# Swap by swap: a nanobody against a bacterial ABM domain-containing protein

Target, a bacterial ABM domain-containing protein: MSVLVILELNANPGKGKDITDFLRDELKHTRGWDNCNTITVNANQEDPDNLVFVEDWDSKEQYEKYLAWRTEKGDIEQLVSLLSGPPSIRYFDNQGV

Starting nanobody, numbered sequentially rather than by an antibody scheme: EVQLVESGGGVVQPGGSLRLSCAASGFTFSSYAMYWYRQAAGIERELIAAIYRSGITLYVDSVKGRFTISRDNSENTMYLQMNSLRAEDTGLYYCARDENPYNVFPSPGDLIWGQGTLVTVSS

Structure prediction before any mutation:
């Protein structure tokens, strides 16, 4: 069963673009990781520093292995340094409709 | 056994200060991001501050500039210094740790919680 991951970030003023510029190349690797099924990054129309990642992974465990890899590379610390507040993450099971 | 024990809550007047502590045991404290949540009556717990392994700190807007999260890895203790307290800061304050040391995005269902310490701000 796949899992939908909703990750919301709030970047420091003007840093939302820095995040999406960094991700432009990095998400190419993500899309090839352990059957990451889809990932999109969306900016709030009223606040371009508010970003929502909509991700579909084969399982939460595989997503967590991916996160561990990014954390060991230092990519997560780099991302966190650009945020104005704590990120939020939620996991949803596909209901087959 | 993983344990998180909050202390330092109490009654304080508006504009006052309190320092909360979260004593941790049963795990390698320095390997985890740590969080403070608070819960007002009738409301879900809300994340208010995070401190990462590197020492990077993040705050929600409602506490930014007034609250300071810190950690002392040699004492296995996290702190929350709360200044310029307001009535809306009243609530139970919880420390939390993710189950997974590599997960730095807190999800409430994945957290290990302390018992909470009560902060009451009243005139």
């Amino acid at each position: 069963m796949s899992v939908l991951v909703i990750l919301e970030l709030n970047a420091n003023p003007g840093k939302g673009k820095d995040i999406t510029d960094f991700l432009r190349d990095e998400l190419k690797h993500t899309r090839g990781w352990d059957n990451c099924n889809t990932i999109t990054v969306n900016a709030n129309q009223e606040d371009p520093d508010n970003l929502v990642f909509v991700e579909d992974w084969d399982s939460k465990e595989q997503y967590e292995k991916y996160l561990a890899w990014r954390t060991e590379k230092g990519d997560i610390e780099q991302l966190v340094s650009l945020l104005s507040g704590p990120p939020s993450i939620r996991y949803f099971d596909n209901q087959g409709v | 056994e993983v344990q998180l024990v909050e202390s330092g809550g109490g009654v304080v007047q508006p504009g006052g200060s309190l320092r909360l502590s979260c004593a941790a045991s049963g795990f390698t404290f320095s390997s985890y991001a740590m969080y403070w949540y608070r819960q007002a009556a009738g409301i879900e717990r809300e994340l208010i501050a995070a401190i990462y392994r590197s020492g990077i700190t993040l705050y929600v807007d409602s506490v930014k500039g007034r609250f300071t999260i810190s950690r002392d890895n040699s004492e296995n203790t996290m702190y929350l210094q709360m200044n310029s307290l307001r009535a809306e800061d009243t609530g139970l304050y919880y420390c939390a740790r993710d189950e997974n040391p590599y997960n730095v995005f807190p999800s409430p269902g994945d957290l290990i919680w302390g018992q909470g310490t009560l902060v009451t701000v009243s005139s």

All structures and binding changes here are computed predictions, not measurements.

## L58F/Y59R/S107N

In the binder's CDR2, L58 rests against target V80, L83, G85 and P86, while Y59 grazes S84 through P86. In CDR3, S107 brushes target I89 and Y91.

L58F/Y59R/S107N is a large predicted loss for binding, so the starting design remains the incumbent. No reliable pose emerges. A ring at 58 may crowd the interface, but the three swaps cannot be separated.

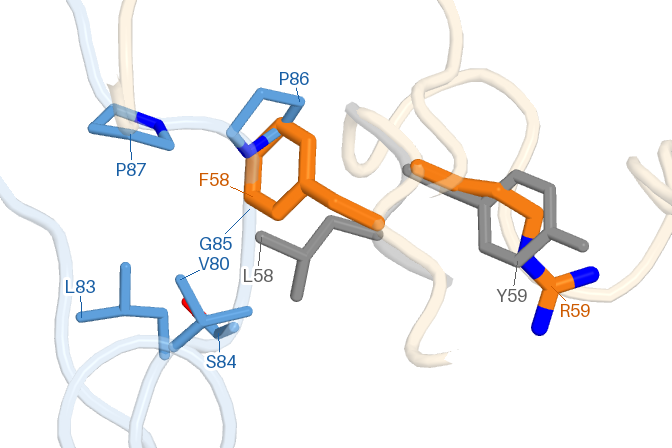
L58F and Y59R overlaid on the earlier pose near target V80 and P86, with old side chains gray, new ones orange and target residues blue. Here and below, any dashes link polar atoms that lie close in one sampled model; the description keeps to bonds found in a majority of the models.

## Y52D

Binder Y52, in CDR2, leans on target V80. Compared with the incumbent, the binder carrying Y52D shows a large loss of predicted affinity. Its placement is uncertain, but a short, charged aspartate is probably a poor cover for a hydrophobic valine.

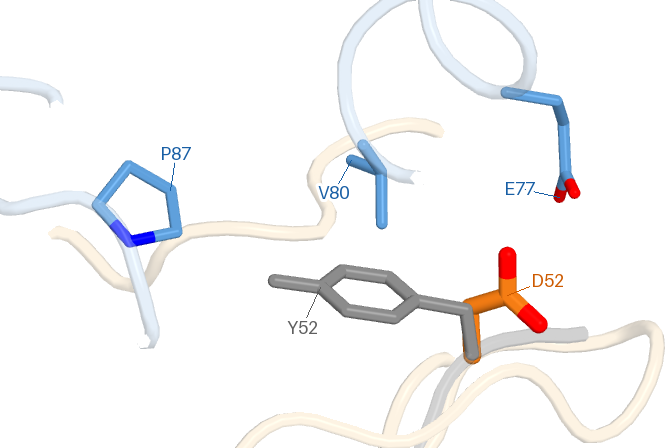
Y52D overlaid on the earlier pose, with target E77, V80 and P87.

## V104P

Binder V104, in CDR3, contacts I76 on a target helix. Under V104P, interaction with the target is predicted to be favoured, and this variant becomes the incumbent. Proline keeps the I76 contact, so the benefit may come from its ring restraining the loop in a suitable shape.

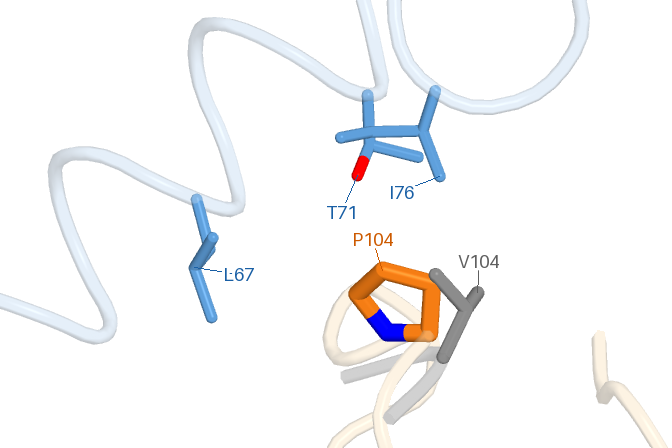
V104P with target L67, T71 and I76.

## Y102I/S107T/D110W

In CDR3, Y102 lies against target A68 and T71, with a backbone hydrogen bond to T71. Binder S107 skims I89 and Y91, and binder D110 forms a salt bridge with K60 while sitting near the like-charged E64.

This variant is predicted to bind more weakly than the incumbent. I102 still touches A68 and T71, T107 meets Y91, and W110 covers K60 and Y91. The hydrogen bond and salt bridge are gone, however, which may outweigh the added packing.

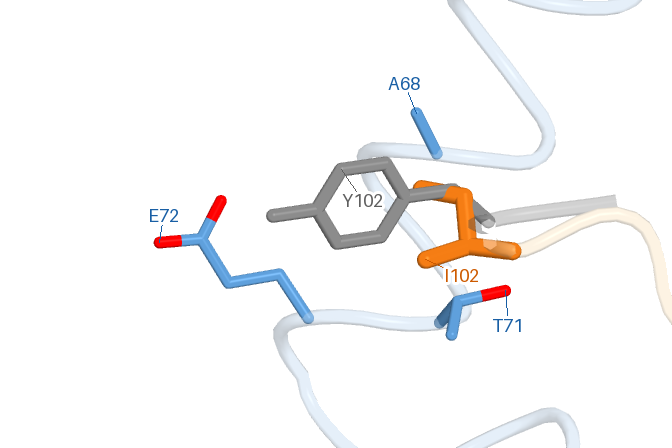
Y102I with target A68, T71 and E72.

## P104F

Binder P104 sits against target I76. P104F is expected to render the binder less potent at binding. Phenylalanine reaches T71 and E77 as well as I76, yet the broader contact does not pay, suggesting that a compact, constrained residue suits this position better.

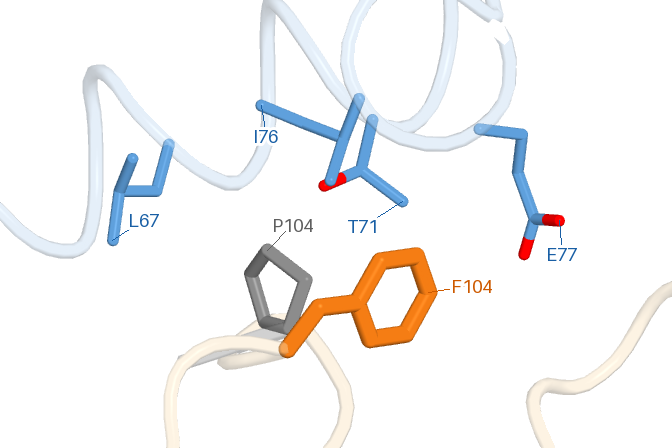
P104F with target L67, T71, I76 and E77.

## N103H

Binder N103, in CDR3, makes only glancing contact with target E64, L67 and Y91. N103H is binding-neutral in the prediction and is not kept. Histidine settles against E64, while binder P104 picks up L67 and F105 picks up I76, apparently without net benefit.

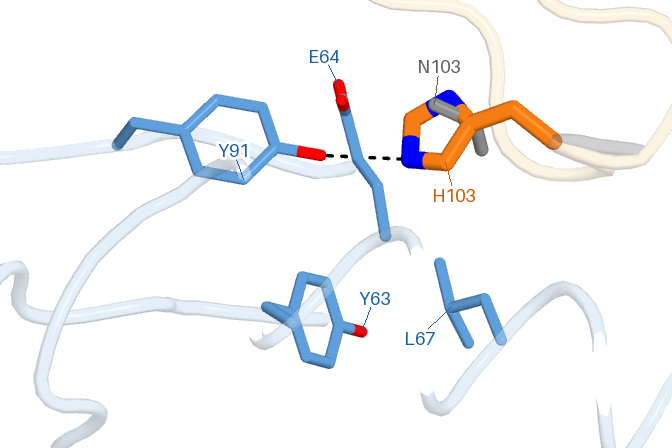
N103H with target Y63, E64, L67 and Y91.

## Y52K/Y102F/S107N

Binder Y52 covers target V80, Y102 engages A68 and T71, and S107 lightly touches I89 and Y91. Relative to the incumbent, the binder carrying these swaps shows a steep drop in predicted affinity. No dependable pose is found. Charge at 52 is a suspect, as with Y52D, although the other swaps could contribute.

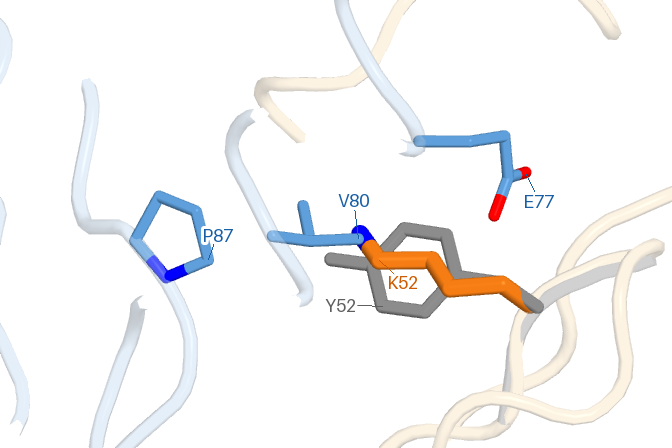
Y52K overlaid on the earlier pose, with target E77, V80 and P87.

## Y52F

This swap removes the hydroxyl from binder Y52, the residue against target V80. Under Y52F, modelled interaction with the target is essentially unaffected, and the incumbent stays. Phenylalanine preserves the V80 contact, implying that the ring matters and the hydroxyl is dispensable.

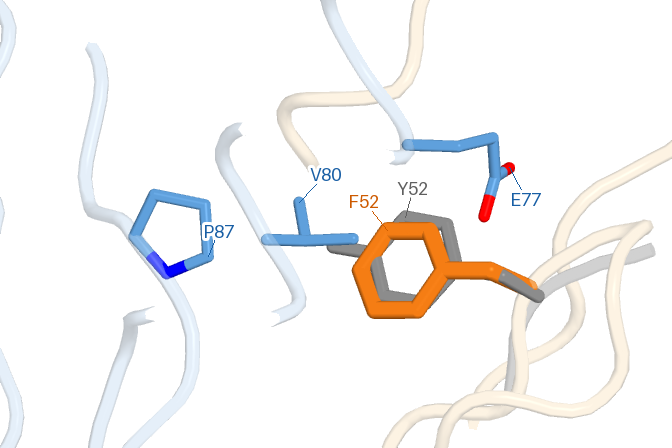
Y52F with target E77, V80 and P87.

## I56R

Binder I56, in CDR2, rests on target V80 and S81. The I56R variant is expected to bind more weakly than the incumbent. Arginine touches the same residues, so the contacts alone do not explain this. Placing a flexible, charged side chain against V80 may be the cost.

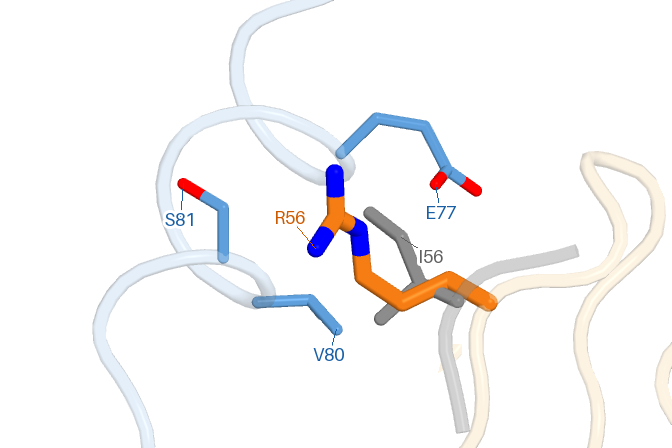
I56R with target E77, V80 and S81.

## L58Y

Binder L58 nestles against target V80 and loop residues L83, G85 and P86. L58Y is predicted to render the binder far less potent at binding. There is no trustworthy pose to inspect, but this single swap supports the idea that a broad, rigid ring fits poorly here.

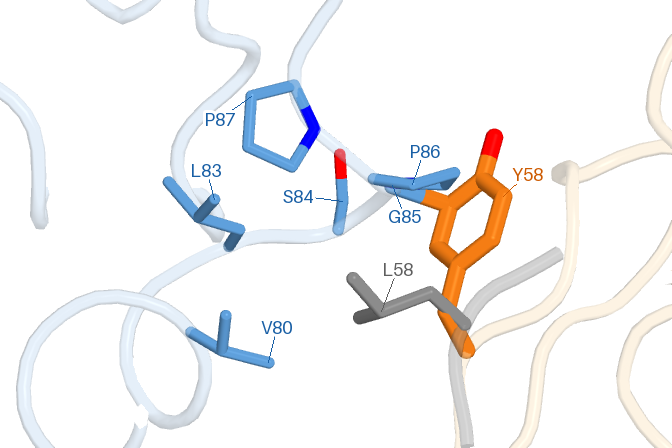
L58Y with target V80 and L83 through P87.

## L58F/Y102E/F105Y

Binder L58 meets target V80 and the loop around G85, and Y102 meets A68 and T71. F105, in CDR3, occupies a hydrophobic patch of target L7, L67, P87 and I89.

L58F/Y102E/F105Y is a large computed loss for binding. The variant cannot be placed reliably. A ring at 58, a charge at 102 and a hydroxyl in the nonpolar patch are all plausible causes.

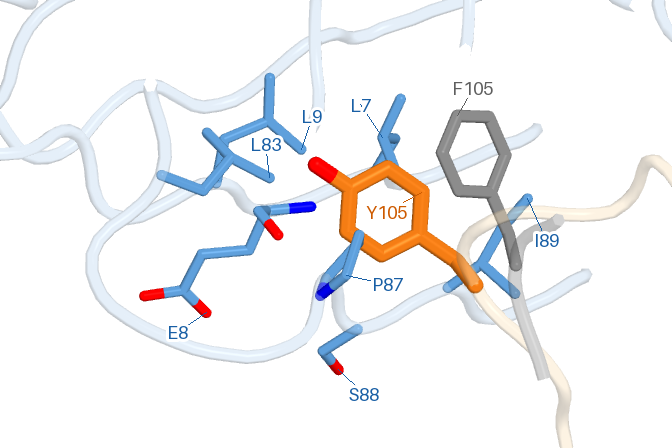
F105Y overlaid on the earlier pose, with target residues including L7, P87 and I89.

## N103S

Binder N103 only grazes target E64, L67 and Y91. Compared with the incumbent, the binder carrying N103S shows no real change in predicted affinity, and the swap is dropped. Serine merely brushes L67. Together with N103H, this suggests that the position is tolerant in this background.

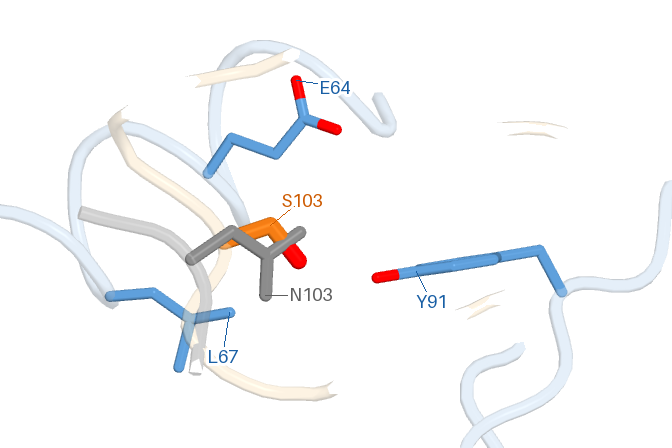
N103S with target E64, L67 and Y91.

## L58R

Binder L58 offers a nonpolar surface to target V80, L83, G85 and P86. Under L58R, interaction with the target is predicted to be disfavoured.

Arginine hydrogen-bonds to the backbone of V80, S81 and L83. Binder R53 and S54 gain backbone hydrogen bonds with target E77, and F105 reaches I76, but binder I56 loses V80 and S81. The new bonds probably fail to repay that lost packing. Flexibility may explain why arginine fares less badly than tyrosine.

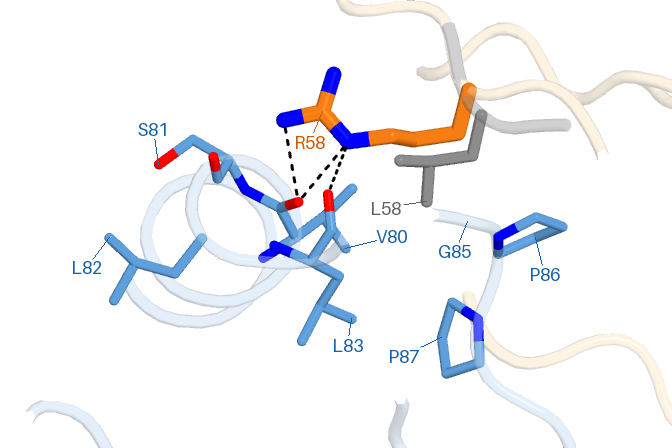
L58R with target residues including V80, S81, L83 and P86.

## Y52F/S107H/P108K

Binder Y52 contacts target V80, S107 skims I89 and Y91, and P108, also in CDR3, has no lasting target contact. This variant is predicted to bind more strongly than the incumbent, and all three swaps are carried forward alongside V104P.

F52 retains V80, H107 now lies against strand residues I89 and Y91, and K108 finds no steady partner. Since Y52F alone is neutral, fuller packing by histidine is an attractive explanation, but P108K could also act through loop shape or charge.

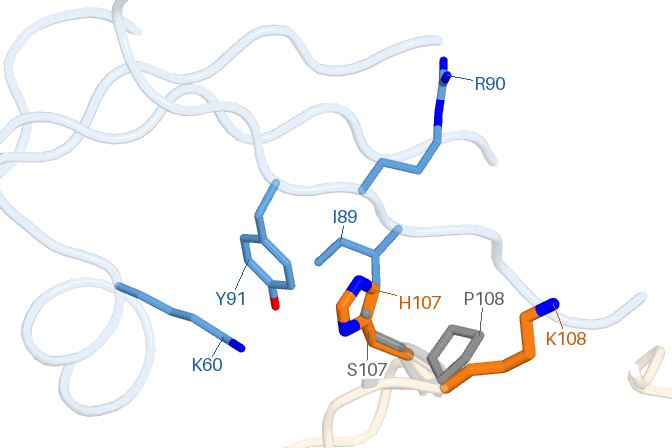
S107H and P108K with target K60, I89, R90 and Y91.

## T57I

Binder T57, in CDR2, makes no persistent contact with the target. T57I is predicted to render the binder less potent at binding. Isoleucine makes none either, and binder S54 gains packing against target E77, so the contacts leave the loss unexplained.

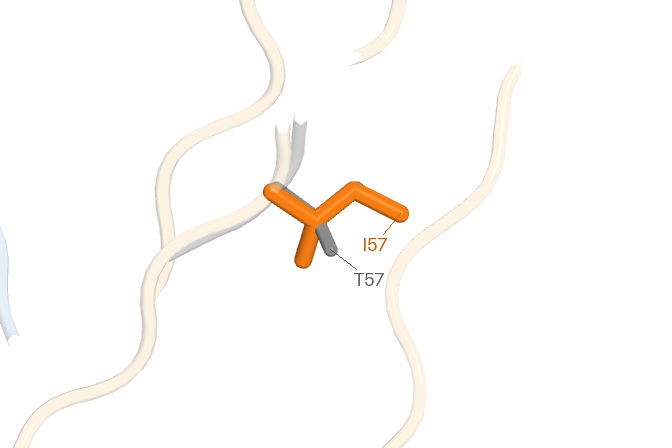
T57I, with no target residue close enough to draw.

## D98N

Binder D98, near the start of CDR3, has no steady partner on the target. D98N is a predicted gain for binding and joins the incumbent.

N98 also stays off the target, but binder N100 and N103 both gain hydrogen bonds to target E64, and S54 settles against E77. The effect looks indirect: removing the negative charge may let CDR3 arrange itself better beside the acidic E64.

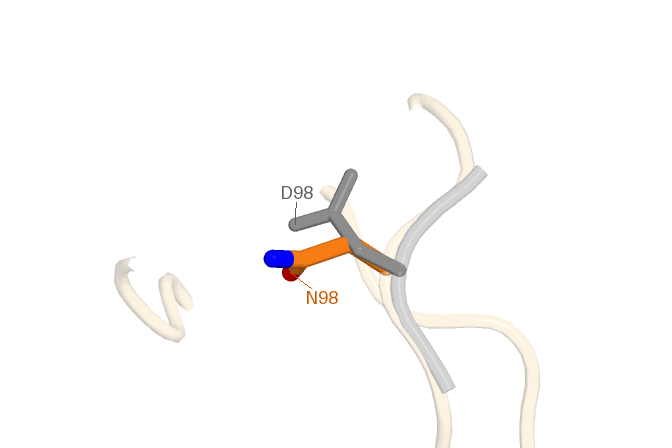
D98N, with no target residue close enough to draw.

## Y102F/P104E/H107M

Binder Y102 now touches target A68 and E72 and keeps its backbone bond with T71. P104 contacts I76, and H107 contacts I89 and Y91. Against the incumbent, the binder carrying these swaps shows a large loss of computed affinity.

F102 loses E72, E104 scarcely reaches I76, and M107 adds E64. Binder N103 loses its hydrogen bonds to E64 and Y91, while F105 trades L67 for I76. Replacing proline with a charge beside hydrophobic I76 may unsettle the loop, though that swap is not isolated.

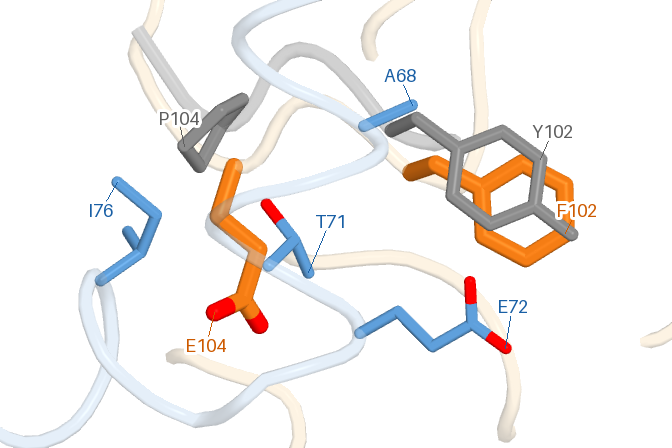
Y102F and P104E with target A68, T71, E72 and I76.

## N100R

Binder N100, in CDR3, hydrogen-bonds to target E64. The N100R variant is expected to bind more weakly than the incumbent. Arginine forms a salt bridge with E64, but binder N103 loses its bonds to E64 and Y91 and its packing against L67. The ion pair seems to displace a more useful network.

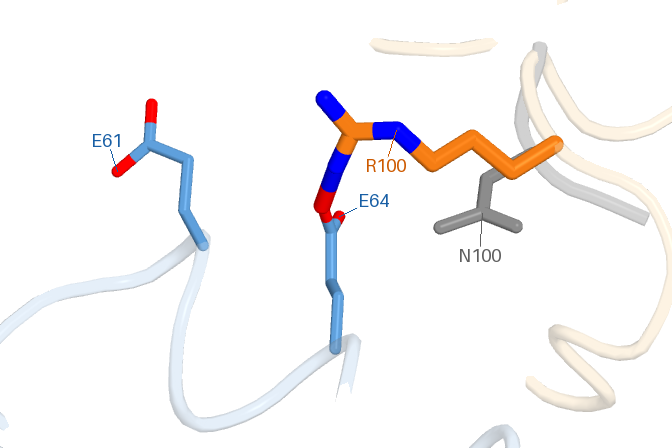
N100R with target E61 and E64.

## R53E

Binder R53, in CDR2, lightly touches target T71 and E77. R53E is predicted to render the binder less potent at binding. Glutamate only brushes T71, and binder S54 loses its hydrogen bond to E77, plausibly because the two glutamates repel.

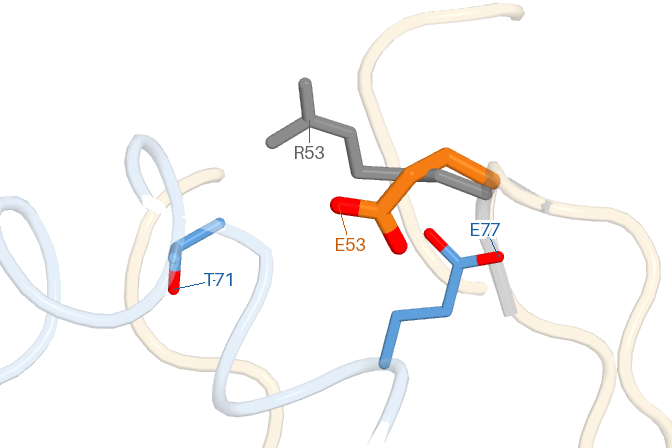
R53E with target T71 and E77.

## The resulting design

The best design carries Y52F/D98N/V104P/S107H/P108K and is predicted to bind far better than the start, with a confidently modelled interface.

Final sequence: EVQLVESGGGVVQPGGSLRLSCAASGFTFSSYAMYWYRQAAGIERELIAAIFRSGITLYVDSVKGRFTISRDNSENTMYLQMNSLRAEDTGLYYCARNENPYNPFPHKGDLIWGQGTLVTVSS

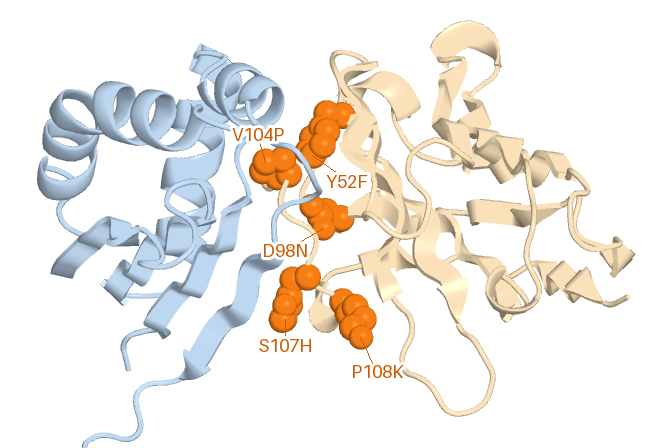
The whole final complex, with the target pale blue, the binder pale orange and side chains that differ from the start as orange spheres.

## What this target wants from a binder

Around target V80 and the following loop, the predictions favor nonpolar side chains of the right shape from CDR2: an aromatic ring at 52, isoleucine at 56 and leucine at 58. Binder S54 adds a hydrogen bond to target E77. In the framework, L47 and V60 touch target P86 and K64 bonds to the backbone of S84, although these positions are untested.

In CDR3, the favored arrangement has Y102 along the target helix at A68 to E72, proline at 104 against I76, and F105 in the hydrophobic patch. Neutral N98 accompanies hydrogen bonds from N100 and N103 to target E64, and D110 pairs with target K60. H107 covers target I89 and Y91, though its benefit is seen only in combination.

The predictions argue against charges at binder 52, 56 and 58, aromatic rings at 58 or 104, an acid at 53, isoleucine at 57 and arginine at 100. They also favor preserving neighbouring interactions over adding a new bond at their expense.